Mutating a Nanobody Against a DUF5678 Protein

A tyrosine set in a β-strand, beside a patch of leucine and valine side chains, marks the site considered here on the DUF5678 domain-containing protein of Methanococcus maripaludis. The binder is a nanobody that approaches this surface mainly through its CDR1 and CDR3 loops. Every structure and binding effect below is computed, and is best read as a plausible estimate rather than a measurement.

Target sequence: MPQGTLFNLKMGYNVVNGIKKPRLQLPRTYDSWIGEYVYISSVNGNIVLSISKLNESDVKRKISYFSNAKVKRPVIVIPDEYSSWVECPILVRIYNCGLIVVAKSE

Starting nanobody: EVQLVESGGGLVQPGGSLRLSCAASGRFASLFPMGWYRQAPGKGRELVAGISSDGGRTGYADSVKGRFTISRDNAKNTLYLQMNSLRPEDTAVYYCAFNISVTDSVYDLDYAYWGQGTLVTVSS

Folding the sequences together gives this model.
Amino acid sequence: MPQGTLFNLKMGYNVVNGIKKPRLQLPRTYDSWIGEYVYISSVNGNIVLSISKLNESDVKRKISYFSNAKVKRPVIVIPDEYSSWVECPILVRIYNCGLIVVAKSE
Amino acid sequence: EVQLVESGGGLVQPGGSLRLSCAASGRFASLFPMGWYRQAPGKGRELVAGISSDGGRTGYADSVKGRFTISRDNAKNTLYLQMNSLRPEDTAVYYCAFNISVTDSVYDLDYAYWGQGTLVTVSS
Repeated sequence: MPQGTLFNLKMGYNVVNGIKKPRLQLPRTYDSWIGEYVYISSVNGNIVLSISKLNESDVKRKISYFSNAKVKRPVIVIPDEYSSWVECPILVRIYNCGLIVVAKSE
Repeated sequence: EVQLVESGGGLVQPGGSLRLSCAASGRFASLFPMGWYRQAPGKGRELVAGISSDGGRTGYADSVKGRFTISRDNAKNTLYLQMNSLRPEDTAVYYCAFNISVTDSVYDLDYAYWGQGTLVTVSS
């Protein structure tokens, strides 16, 4: 039995100097996670975000939100190595213990 | 960090039995599938057995079906492989493997984390 909640989402982005940079937006139901930190790993080509470090080279990111948004949604800056994922359909499984697993749908 | 430590390997006669154990560190291990792989000298690593996160689903290589049993104890974060009716061709280094994925498949061939292995030698 899967223990996390599965979402069908799209990899978001922010535009920086004309280039779309990948951003993961979570459903608003996780807005209480804004301000927390996660470590980001690449695991079998998937993106894994965790409150605990999984690999020595993991990048630490703060869960934030877009400052001009009327409704806060959690936003996580995704490393540029995933720029090809921008606007791609993704599967996101979120575990309330502080683990997020992201895979491309196709 | 995720660490996997195998134990229980050794020398055993054909027809004998061994029980392998794998201690997994980290609170997330119980959320994901685990498995046993083996590598015989001069060969690639092959899947021996896999088990779903809750232990409810298992999968085995054809060469070990009916002889090997995979199990897990999530309270102890420990994975087991009971190996019965051992044959010389089972001689290999056995690796515990841990995966993180959006699915809970026992047949995933690309496990992400590996132990250092434990040697099993089956010979008279």

Residues are numbered sequentially along each chain, not by an antibody scheme. Each round makes one mutation in the parent sequence, the best nanobody up to that point.

Round 1 tests F28L in CDR1, where the phenylalanine rests against target C97 and L99. Predicted affinity is essentially unchanged, and the parent sequence stays. Leucine keeps the L99 contact but loses C97, while binder I100 gains a backbone hydrogen bond to target N46. A smaller hydrophobic side chain appears adequate here.

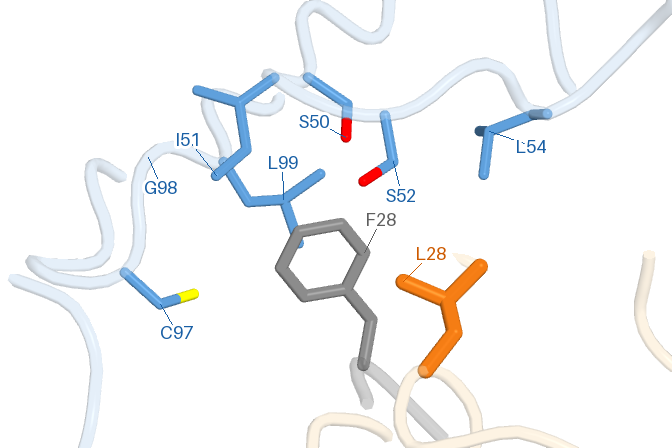
F28L, with the old side chain in gray, the new one in orange and target residues, including C97 and L99, in blue. Each close-up shows one of several predicted models, with close polar atoms joined by dashes; some don't hold up in repeat predictions, and the text doesn't count them.

Round 2 replaces the same phenylalanine, beside target C97 and L99, through F28Y. The mutation is predicted to improve binding and is carried forward. Tyrosine keeps both contacts, extends to target S50 and L54, and hydrogen bonds to S50. It probably suits a hydrophobic patch that offers a polar partner at its rim.

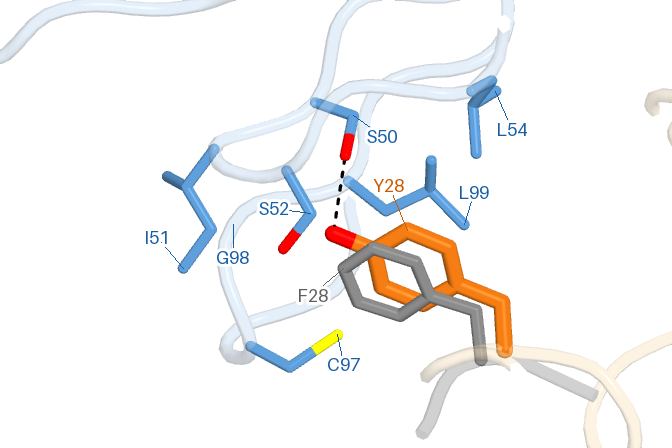
F28Y with target S50, L54, C97 and L99.

Round 3 makes L31R in CDR1, where the leucine touches target Q3 and Y95, the tyrosine that marks the site. The result is a large predicted loss, so leucine stays. The variant cannot be placed reliably on the target, but burying a charge near Y95 and L99 is a plausible cost.

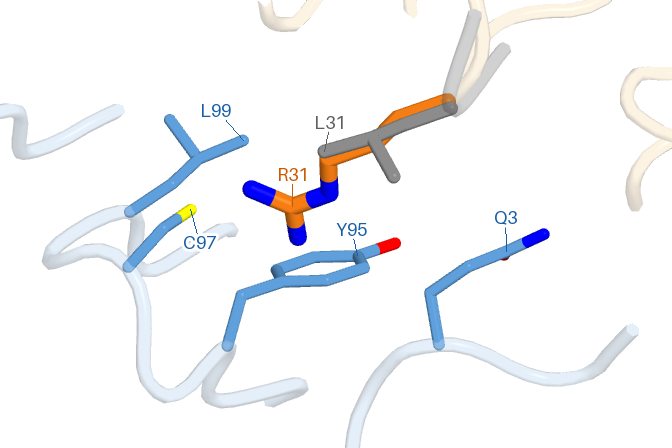
L31R, laid onto the earlier design's pose, with target Q3, Y95, C97 and L99.

Round 4 turns to CDR3 with I100Y. The isoleucine lies against target V48 and V101. Predicted affinity is higher, and Y100 joins the parent sequence. The ring retains both valines and reaches target V43 and L54, with a backbone hydrogen bond to target N46. Elsewhere, binder E1 and R27 gain hydrogen bonds to target L54 and S52, respectively, while binder N99 loses its bond to target N44. Broader coverage of nonpolar surface is the likely benefit.

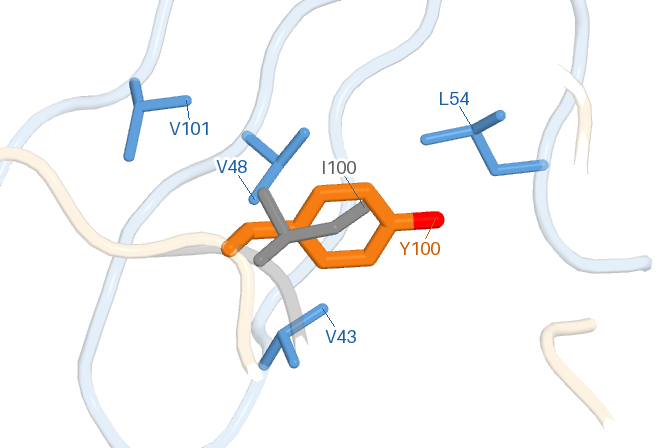
I100Y with target V43, V48, L54 and V101.

Round 5 tries L31F at the leucine next to target Q3 and Y95. Predicted binding is about the same, and the mutation is not kept. Phenylalanine contacts target P2, Y95, C97 and L99, but binder Y28 loses touch with C97. The wider reach may simply redistribute packing within CDR1.

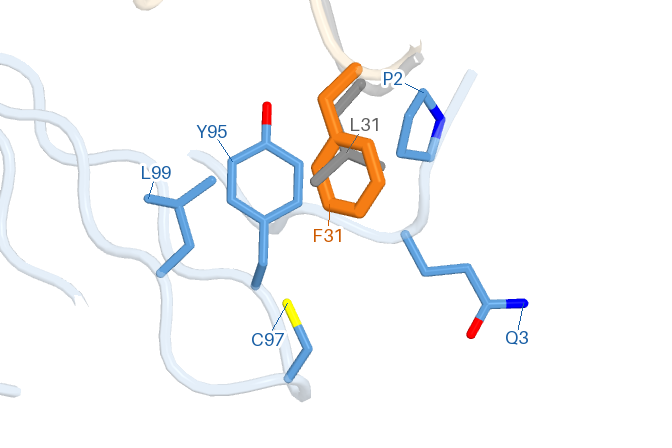
L31F with target P2, Q3, Y95, C97 and L99.

Round 6, Y100A, changes the tyrosine that spans target V43, V48, L54 and V101. It is predicted to impair binding severely, and Y100 remains. No dependable model of the complex emerges. A methyl group presumably leaves uncovered a surface that isoleucine partly fills and tyrosine fills more completely.

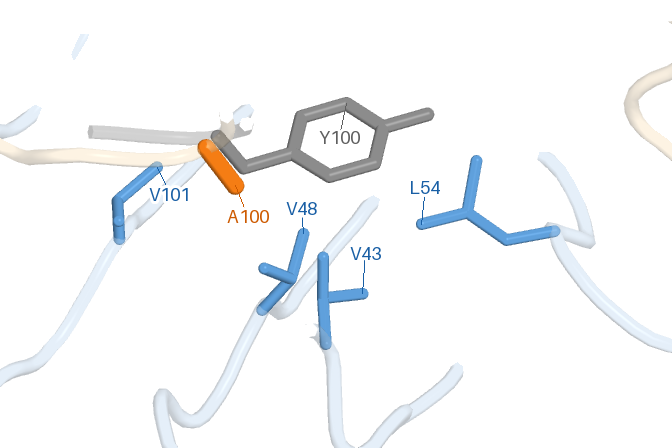
Y100A with target V43, V48, L54 and V101.

Round 7 makes V102I in CDR3. The binder's valine sits among target L91, V101, V102 and A103 and forms a backbone hydrogen bond to target R93. This is a predicted gain, and it is adopted. Isoleucine keeps the hydrogen bond and trades the contact with target V102 for packing against target L6, V92 and R93. Its extra carbon probably fills this largely nonpolar pocket better, while its β-branching resembles that of valine.

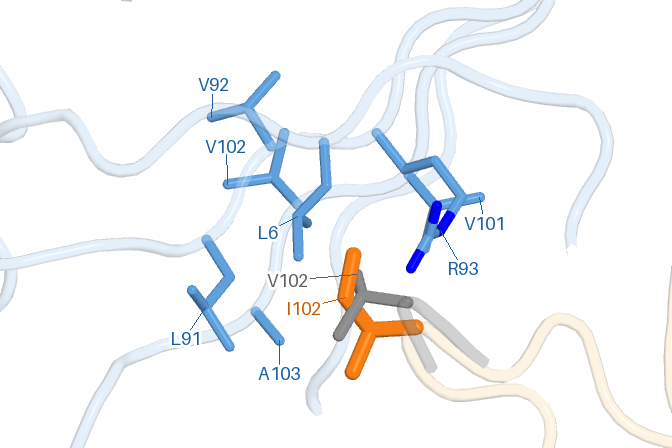
V102I with target L6, L91, V92, R93, V101 and A103.

Round 8 tests I102E at that isoleucine, now nestled among target L6, L91, V92, R93, V101 and A103. Predicted affinity is far lower, and the mutation is discarded. The bound arrangement is too uncertain to assign contacts. Although target R93 might seem a salt-bridge partner, stripping water from a carboxylate in these surroundings probably costs more than any pairing returns.

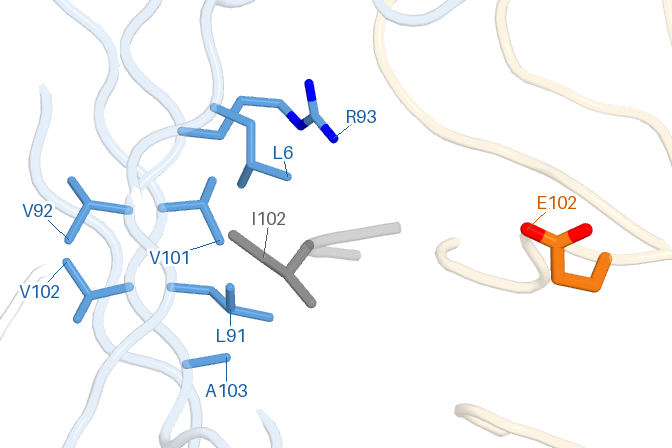
I102E, laid onto the earlier design's pose, with target L6, L91, R93 and V101.

Round 9 revisits the leucine beside target Q3 and Y95 with L31Y. The predicted effect is neutral, leaving the parent sequence as it is. Tyrosine meets target P2, Y95 and C97, and binder D54 now touches target M1. As with phenylalanine, a ring seems to be accommodated without offering an advantage.

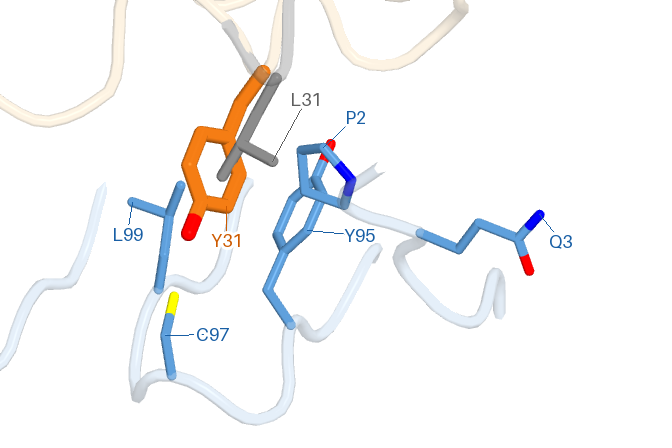
L31Y with target P2, Q3, Y95 and C97.

Round 10 makes Y113N at the end of CDR3, where the tyrosine in the current parent sequence leans on target V43. A large predicted loss follows, and tyrosine is retained. Asparagine finds no lasting partner. Among other shifts, hydrogen bonds from binder E1 to target L54 and from binder D110 to target N44 disappear. The ring may both cover V43 and steady neighboring parts of the interface.

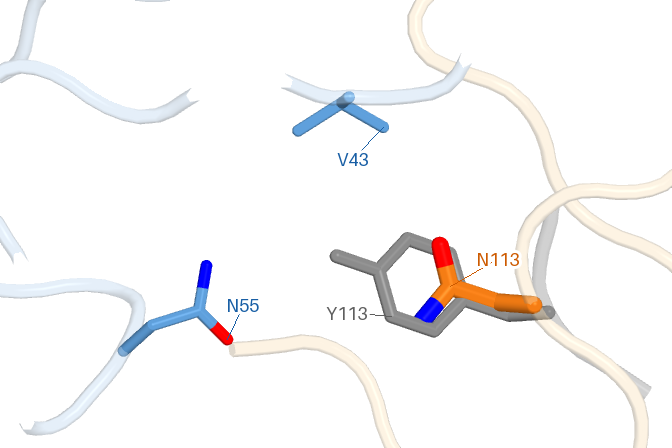
Y113N with target V43 and N55.

Round 11 applies L31A to the leucine that contacts target Q3 and Y95. The mutation is predicted to impair binding and is set aside. Alanine touches only target M1, which binder Y28 also picks up. Taken together, the variants suggest that position 31 needs an uncharged side chain large enough to reach Y95.

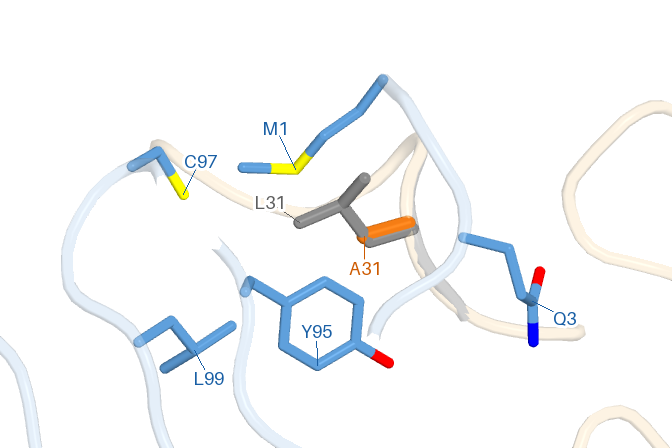
L31A with target M1, Q3 and Y95.

Round 12 introduces Y111P in CDR3, at a tyrosine that only grazes target N44. Predicted affinity is higher, and proline enters the parent sequence. The backbone at this position now hydrogen bonds to N44, although binder R27 loses its packing against target S52. Proline restricts backbone rotation and may hold the loop in a shape that presents its carbonyl to N44.

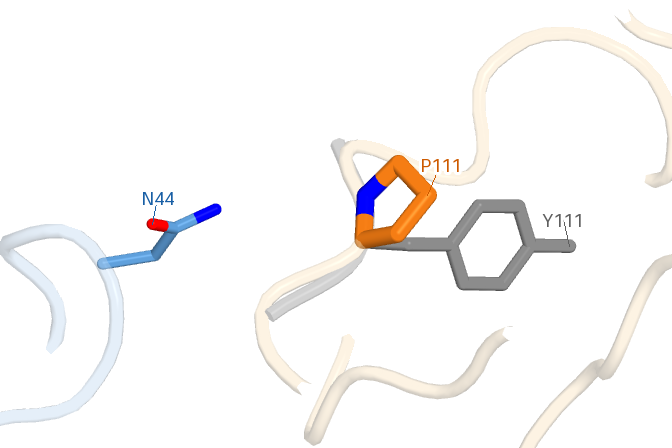
Y111P with target N44.

Round 13 returns to the tyrosine resting on target V43 with Y113G. Predicted affinity is much lower, so the parent sequence stands. Glycine makes no persistent contact, and binder L31 gains one with target Q3. As with asparagine, the missing ring is the likely cause, perhaps compounded here by a more flexible backbone.

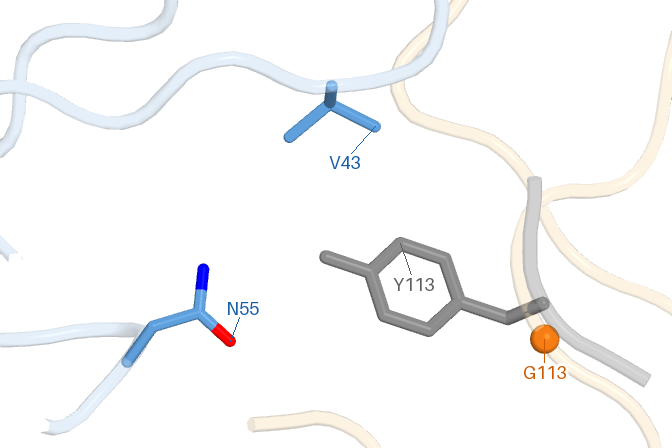
Y113G with target V43 and N55.

Round 14 tests D110E in CDR3. The aspartate hydrogen bonds to target N44 through both its backbone and its side chain. There is little predicted change, and aspartate stays. Glutamate preserves only the backbone bond, which suggests that the side-chain bond contributes little.

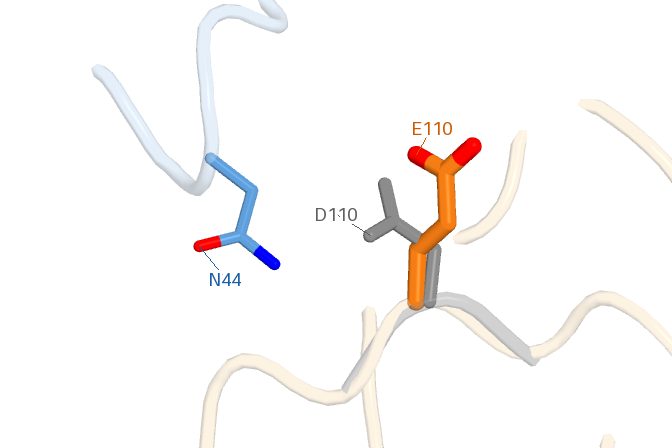
D110E with target N44.

Round 15 makes Y28P, at the tyrosine that bonds to target S50 and lies against S50, L54, C97 and L99. The outcome is a predicted loss, and Y28 is kept. Proline has no stable contact with the target. Binder R27 also loses its hydrogen bond to target S52, and binder D110 and A112 each lose an interaction with target N44. Unlike leucine or phenylalanine, proline probably cannot reach the hydrophobic patch, and it may distort CDR1.

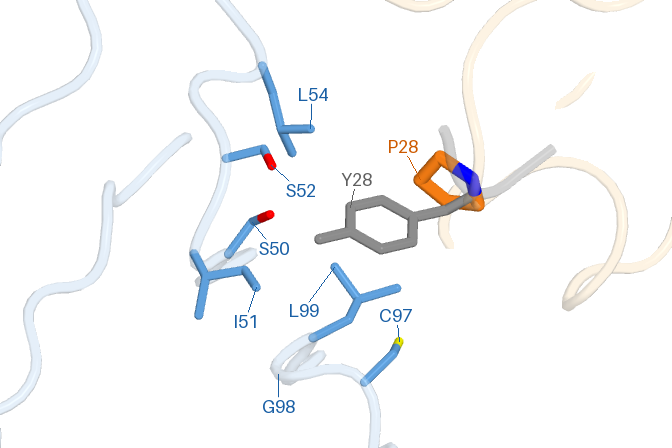
Y28P with target S50, S52, L54, C97 and L99.

Round 16 tries S30Q in CDR1, at a serine with no consistent target contact. Predicted binding holds level, and serine remains. Glutamine likewise finds no partner, so the position probably faces solvent. Elsewhere, binder L31 gains contact with target Q3, and binder D110 loses a hydrogen bond to target N44.

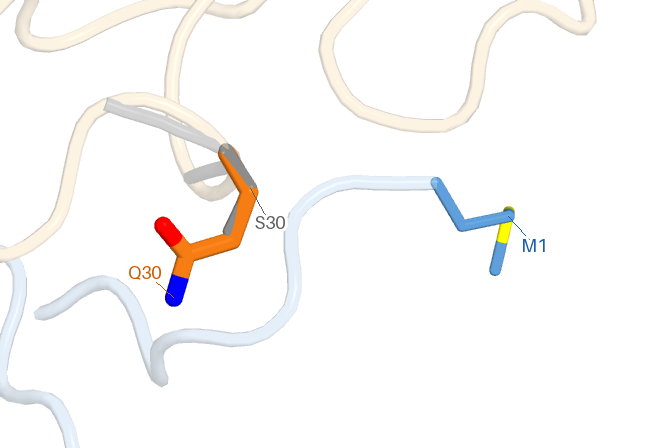
S30Q with target M1.

The best design overall carries F28Y/I100Y/V102I/Y111P. Its predicted affinity is far higher than that of the starting nanobody, and its interface is modelled with confidence.

Final nanobody: EVQLVESGGGLVQPGGSLRLSCAASGRYASLFPMGWYRQAPGKGRELVAGISSDGGRTGYADSVKGRFTISRDNAKNTLYLQMNSLRPEDTAVYYCAFNYSITDSVYDLDPAYWGQGTLVTVSS

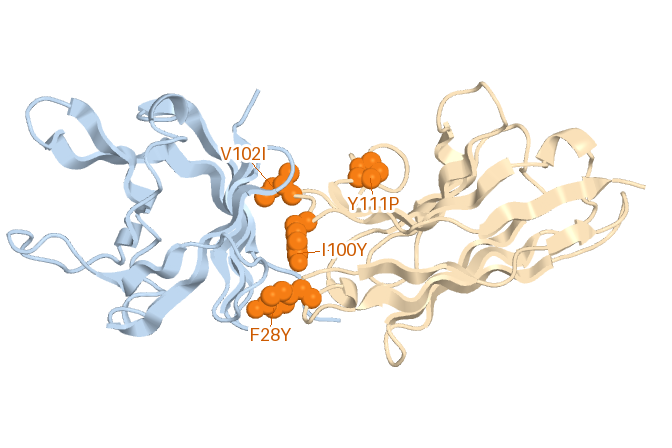
The final complex, with the target in pale blue, the binder in pale orange and the side chains changed by F28Y/I100Y/V102I/Y111P as orange spheres.

The predictions favor a binder that covers this target's nonpolar strands with substantial, uncharged side chains and makes hydrogen bonds around them. In CDR3, that means tyrosine at 100 over target V43, V48 and L54, isoleucine at 102 among target L6, L91, V101 and A103, and tyrosine at 113 against target V43. Target N44 is engaged through the backbone of binder positions 110 and 111, with either acidic residue tolerated at 110 and proline preferred to tyrosine at 111.

In CDR1, the predictions favor tyrosine at 28, which combines hydrophobic packing with a bond to target S50, and leucine or an aromatic residue at 31 against target Y95. Binder F32 also lies on target Y95, L99 and V101, although its contribution is untested. The changes to avoid are arginine or alanine at 31, glutamate at 102, small side chains at 100 or 113, and proline at 28.